# A helical minibinder against V-type ATP synthase subunit F

## The starting interface

We begin with a 74-residue minibinder that lays two helices across its target, subunit F of the V-type ATP synthase from Bacilli.

Target sequence: MRNKIGVVGDKDSVLAFKMLGFSVFFASEAKETRRLIDSLADKDYGVIYLTEQLAELVPETIRRYDARMKPAIILIPNHAGSRGIGKKRVQENVEKAVGQNIL

Starting binder: KHLGLSPKDLKKVLKRMREIAKFFQDNAATLKKGVEKLEKRGKQGDKDYKTAKKLFDYVDMTAKITVKEIKANE

Predicted structure:
Amino acid sequence: MRNKIGVVGDKDSVLAFKMLGFSVFFASEAKETRRLIDSLADKDYGVIYLTEQLAELVPETIRRYDARMKPAIILIPNHAGSRGIGKKRVQENVEKAVGQNIL
Amino acid sequence: KHLGLSPKDLKKVLKRMREIAKFFQDNAATLKKGVEKLEKRGKQGDKDYKTAKKLFDYVDMTAKITVKEIKANE
């Protein structure tokens, strides 16, 4: 059974996800972003796709959910391009799961 | 076909969807390698495996949905 997926970001970056059938939420600053993430977590969302730029504004909020199984916060590039933060975060999660960096 | 979008806006959305597909496909491949390595080691009960598997399932599904939608609108 699939859990709910929310997408949070600026309009230009996340509007396309609405065409994919996901629940899309617009935010442009830290307070809005924090409120949205906490609200979606309270609504038992399984995954939140969050633009890298908004994630940089709310590091404490992201850390709050790192220890939990829900929601999984996955960072996505905004419409202007990737900063690489989301890719690095995914790679770090894989390395943690495998146990250790052998190199 | 997407209601309420001008042709210019639809072109921008399709360009964004292709970027989204690439991003999710690349991350799904990374997650798949990790998940498969842990499965070969019999680690399916580990918390870190469950986290990686959950991430892979969502990211892979998103990639597939995005590709399907791009094809439907080309």

Helix 1 runs from the target's A16, F17, M19 and L20, past I76 and P77, to the target helix bearing V90 through V98. Helix 2 returns across the target's sheet, meeting I74, Y49 and I5, and ends beside target L20. All structures and binding effects here are model predictions, so experiments might show something different.

## The central face and its flanks

Our first mutant is Y58H. Binder Y58 lies against target N3, I5, G46 and V47, with hydrogen bonds to N3 and, through its backbone, Y49. This mutant is expected to be a weaker binder. It has no reliable bound pose, but the smaller, more polar histidine may cover this patch poorly.

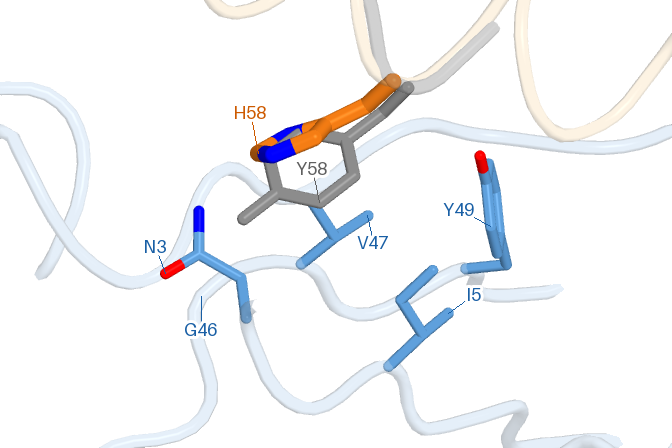
Y58H beside target N3, I5, G46, V47 and Y49, with the old side chain gray, the new one orange and the target blue. Here and below, any dashes link polar atoms that lie close in one sampled model; the text goes by what most predictions agree on, which may be fewer bonds.

Now consider I20W, where the binder's isoleucine rests on target F17. The substitution is computed to be unfavorable. The binder cannot be placed with confidence, perhaps because an indole is too bulky here.

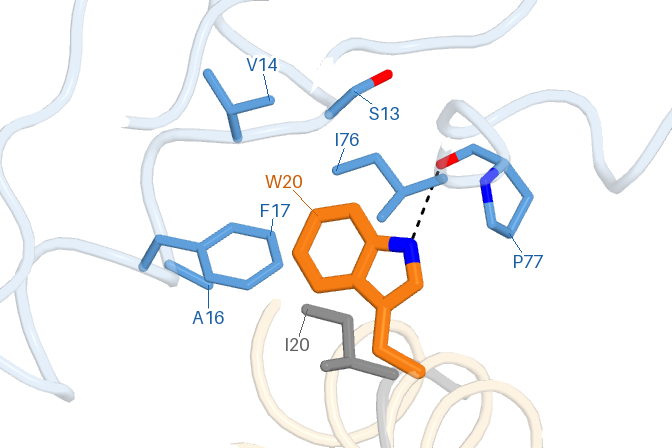
I20W among target A16, F17, I76 and P77.

Next we pair H2Q with M61E. Binder H2, in a loop, has no lasting target contact, and M61 only grazes target I5. The pair is predicted to be strongly deleterious, leaving no dependable pose. A charge beside a hydrophobic surface is a plausible cause, although neither substitution is tested alone.

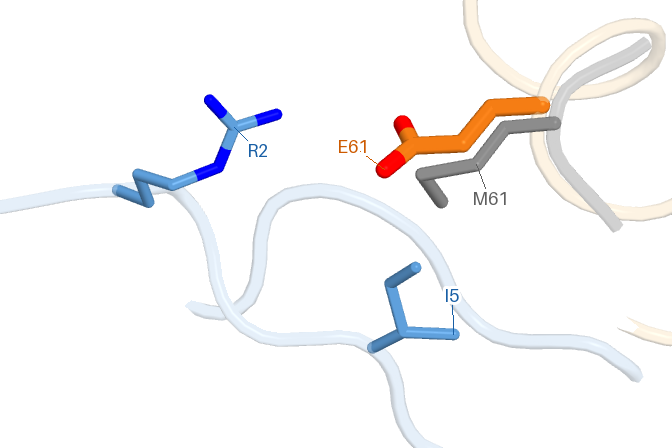
M61E near target R2 and I5.

L38F and D48Q arrive together. Binder L38 touches target A97 and V98, while D48 touches K96 and A97. This mutant comes out behind in the prediction. Its placement is uncertain, so crowding by the phenyl ring is only a guess.

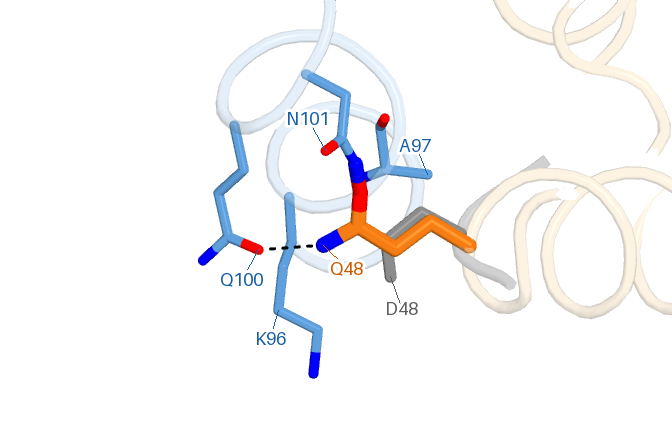
D48Q with target K96, A97, Q100 and N101.

R41I and T66W alter opposite ends of the interface. Binder R41 hydrogen-bonds to the backbone of target V98, and T66 meets target L20. Together they are expected to reduce affinity sharply. No clear pose emerges; isoleucine cannot supply that hydrogen bond, and tryptophan may not fit.

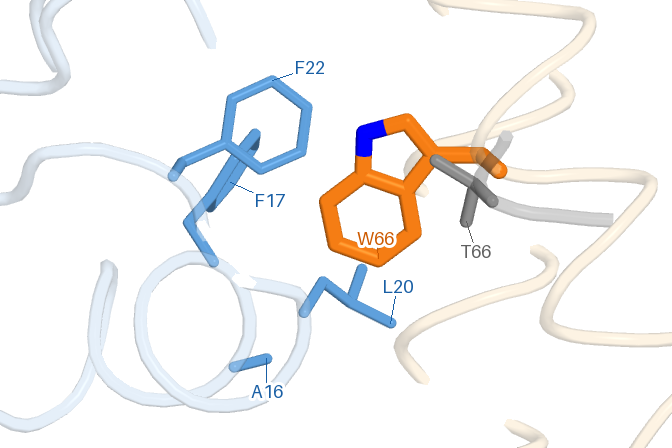
T66W beside target A16, F17, L20 and F22.

## The loop at target P77 and the surrounding surfaces

With the starting design still our reference, take R16H. Binder R16 contacts target S13, A16 and N78 and hydrogen-bonds to the backbones of S13, P77 and N78. The substitution is predicted to be neutral and is not kept. Histidine loses those bonds but touches target S13, A16 and H79, suggesting that ring packing can compensate.

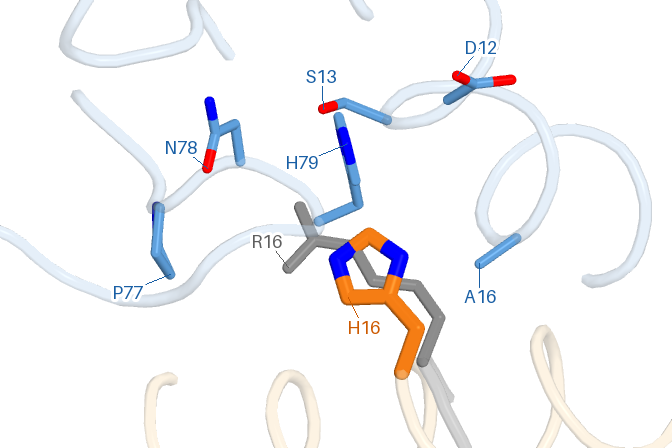
R16H near target S13, A16, P77, N78 and H79.

N73I changes a residue at the binder's tail that just brushes target M19. Predicted affinity is about the same, so asparagine stays. Isoleucine hardly reaches M19 either, and binder M17 loses its contact there. Position 73 seems too peripheral to benefit from a hydrophobic side chain.

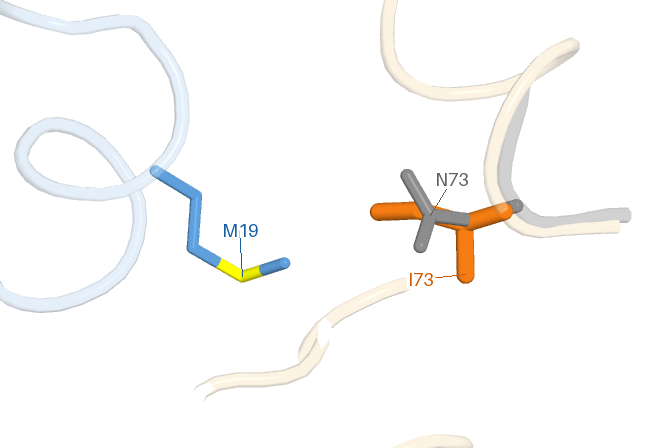
N73I and target M19.

What about A52W? Binder A52 makes no steady contact with the target. The substitution is expected to reduce affinity. Tryptophan does reach target N93, V94 and A97, but binder K37, D48 and L55 lose their contacts with target V98, K96 and N93, respectively. The large ring probably gains its place at its neighbors' expense.

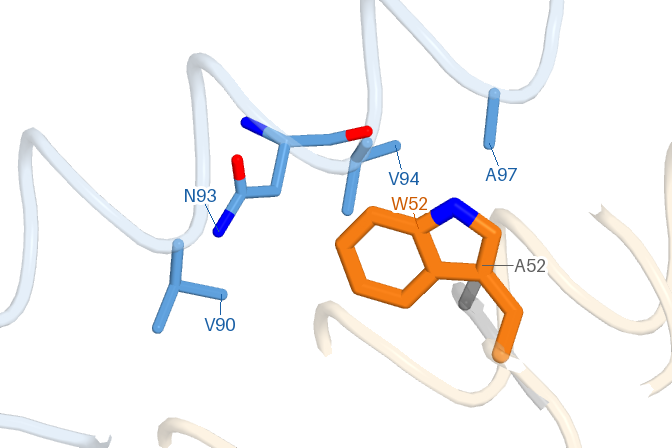
A52W facing target V90, N93, V94 and A97.

T62Y replaces a binder threonine that sits against target F22 and Y49 and hydrogen-bonds to Y49. The mutant comes out far behind in the prediction, without a trustworthy pose. Tyrosine also has a hydroxyl, but carries it much farther out, on a ring that likely overfills the space.

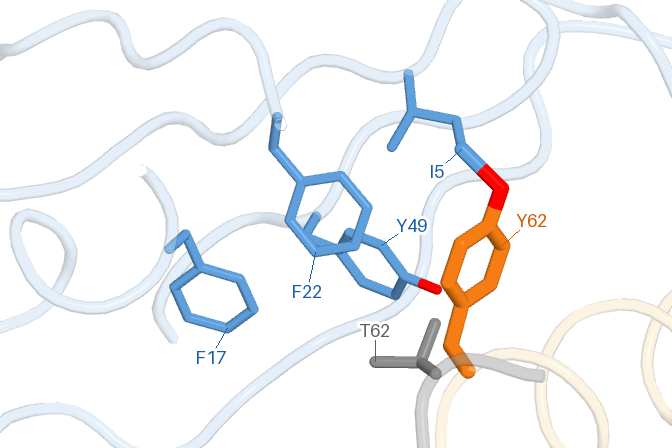
T62Y among target I5, F17, F22 and Y49.

R16L with R41S removes two binder arginines, the first bonded to the target backbone at S13, P77 and N78, the second at V98. This combination is computed to be highly unfavorable. There is no settled pose to inspect. Losing hydrogen bonds at both sites without compensating packing may be responsible, but we cannot divide the blame.

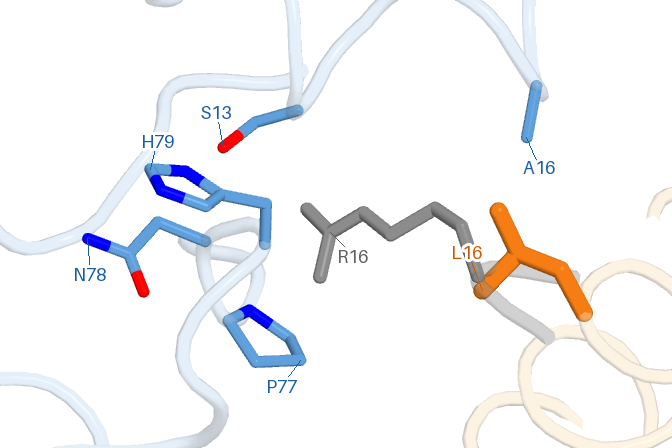
R16L with target S13, A16, P77, N78 and H79.

R16Y replaces that same binder arginine, which lies between target S13, A16 and the P77 loop. This mutant is expected to be a much stronger binder and becomes the best design so far. Tyrosine contacts target S13, A16, F17, P77, N78 and H79 and hydrogen-bonds to the P77 backbone. Elsewhere, binder M17, F23 and K47 pick up target A16, G86 and M69, respectively. A ring that both packs broadly and keeps a backbone hydrogen bond may explain the difference from histidine.

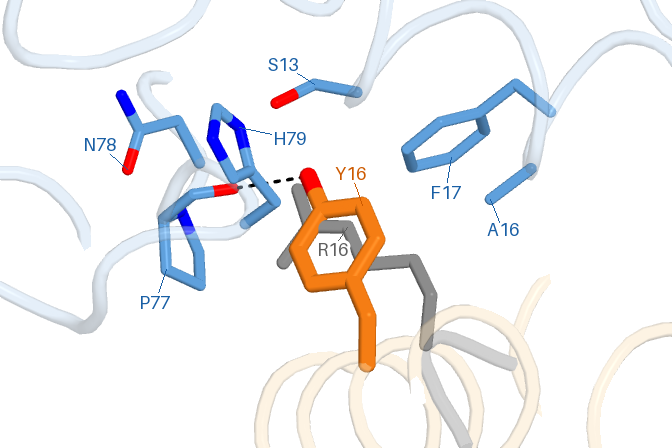
R16Y among target S13, A16, F17, P77, N78 and H79.

## The target's sheet and neighboring helices

Carrying Y16 forward, we add F24Y and L38F. Binder F24 nestles among target F17, Y49 and I76, and L38 lies on A97 and V98. The prediction puts this mutant far behind, with no reliable placement. Burying a hydroxyl in a hydrophobic pocket could be costly. L38F has now appeared in two losing pairs, which makes it suspect too, though it is not isolated.

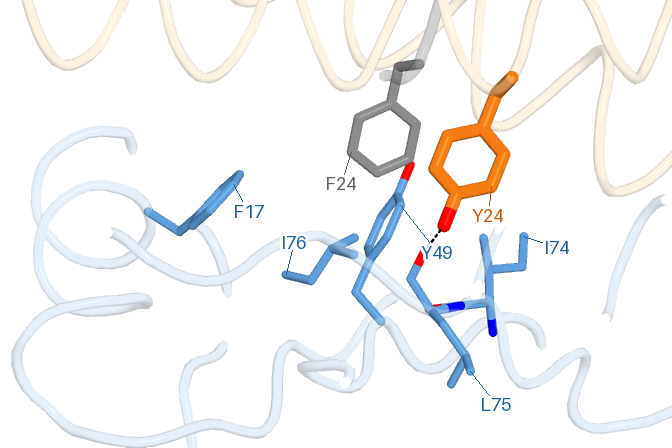
F24Y beside target F17, Y49, I74 and I76.

Another mutant combines I20L and K54F. Binder I20 touches target F17, while K54 has no persistent contact in the best design so far. The pair is expected to enhance affinity greatly, and we keep both. Binder L20 meets target F17 and P77, and F54 spreads over target N3, G46, V47, M69, K70 and A72. Binder L3, L10 and Y58 gain target K18, M19 and M1, respectively, as K47 releases M69. The phenyl ring's coverage of the sheet's edge is an attractive explanation, but leucine may also contribute.

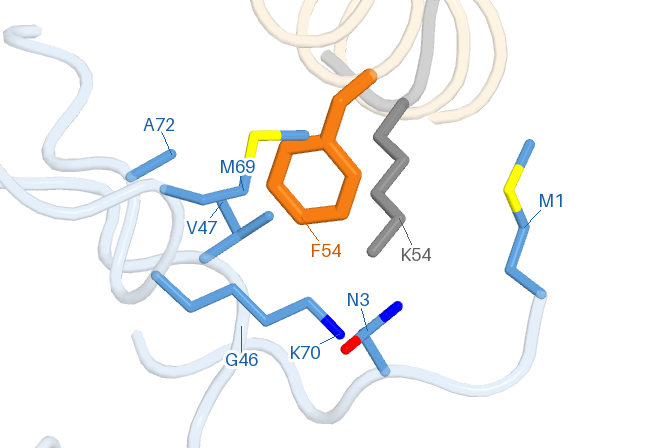
K54F with target N3, G46, V47, M69, K70 and A72.

On that background come A52L and V59H. Binder A52 still lacks a steady partner, and V59 only skims target Y49 and I74. These substitutions are predicted to be beneficial together, so both join the best design so far. L52 reaches target N93, V94 and A97, and H59 settles against I74, while binder L3, L10 and V13 lose target K18, M19 and L15. Leucine touches the same residues that tryptophan does at position 52, perhaps with less crowding, although we cannot separate its effect from histidine's.

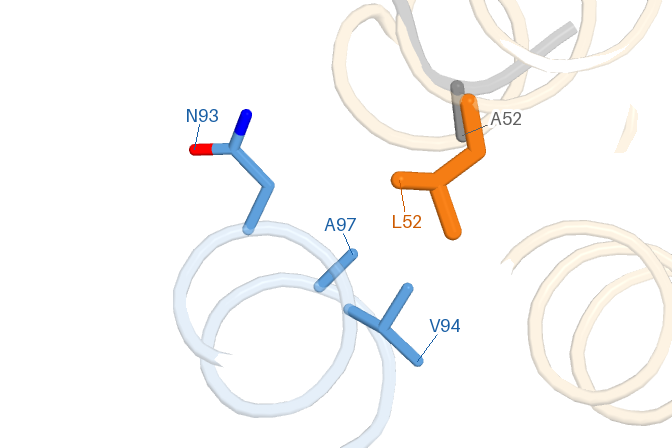
A52L facing target N93, V94 and A97.

## Around target A97, M19 and M69

D48S shortens a binder side chain that now touches target A97. Affinity is expected to stay about level, and we retain aspartate. Serine keeps the same contact, so the negative charge appears dispensable.

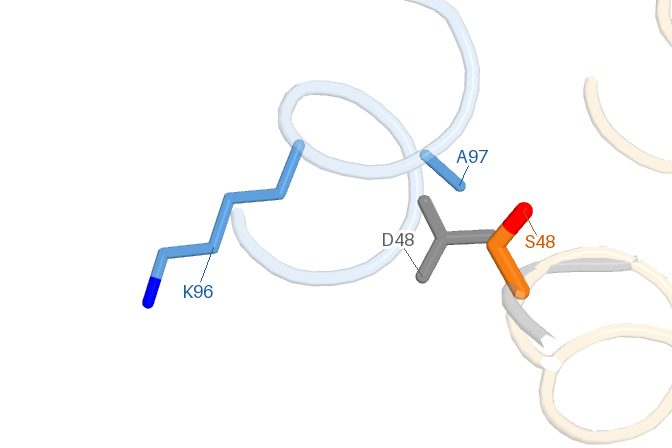
D48S near target K96 and A97.

In M17L, the original binder methionine lies across target A16, M19 and L20. The mutant comes out roughly even in the prediction and is not carried forward. Leucine holds target A16 and L20 but loses M19, while binder F54 registers a contact with target K70. Either hydrophobic side chain seems adequate.

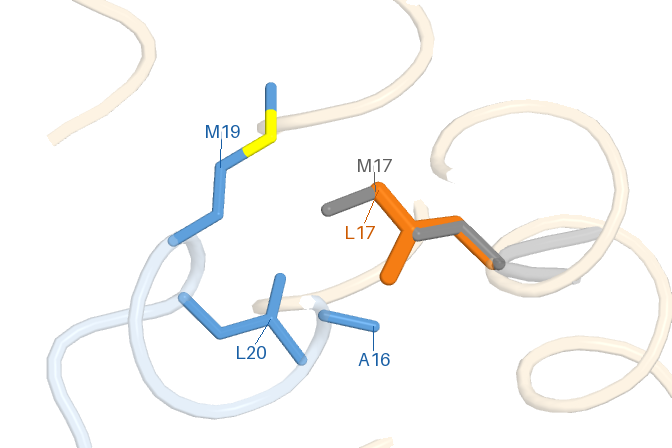
M17L beside target A16, M19 and L20.

K47Q is paired with D48H. Binder K47 lightly brushes target A67 and M69, and D48 rests on A97. The pair is computed to make little difference, so neither is adopted. Glutamine scarcely reaches target M69 and histidine still meets A97, consistent with a tolerant rim.

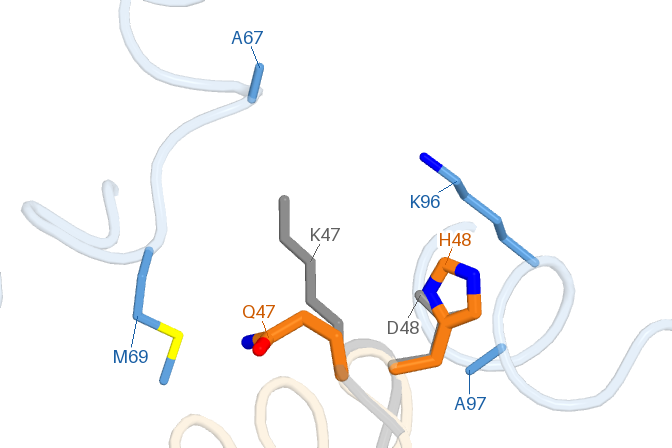
K47Q and D48H with target A67, M69, K96 and A97.

## The whole interface

The best design overall carries R16Y, I20L, A52L, K54F and V59H. It is expected to be a much stronger binder than the start, and its interface is modelled with confidence.

Final binder: KHLGLSPKDLKKVLKYMRELAKFFQDNAATLKKGVEKLEKRGKQGDKDYKTLKFLFDYHDMTAKITVKEIKANE

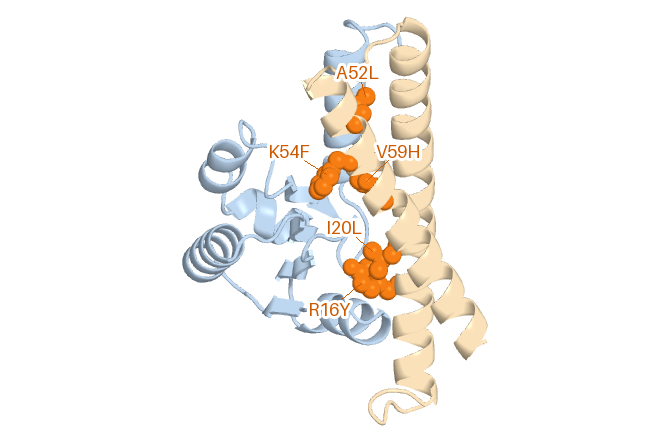
The final complex, with the target pale blue, the binder pale orange and the side chains that differ from the start as orange spheres.

So what does this target want? On helix 1, the predictions favor tyrosine at binder position 16, packing against the target's P77 loop and hydrogen-bonding to its backbone. That is the only gain traced to a single substitution. Hydrophobic binder residues at 17, 20, 23 and 24 cover the surface around target F17, L20 and I76, while binder L38 and R41 hold the region of target V98.

On helix 2, the predictions favor aromatic F54 and Y58 near target N3 and V47, a small T62 bonded to target Y49, and a medium-sized L52 against the helix bearing target V94. Remember that F54 is supported only together with binder L20, and L52 only with H59. Binder positions 47, 48 and 73 appear tolerant, and 17 accepts leucine or methionine.

The predictions argue against tryptophan at binder positions 20 and 52, tyrosine at 62 and histidine at 58. With less certainty, because the evidence comes from pairs, they also discourage a negative charge at 61, a hydroxyl at 24, larger rings at 38 or 66, and removing R41. They favor filling open surface with side chains that fit, while preserving the close packing already in place.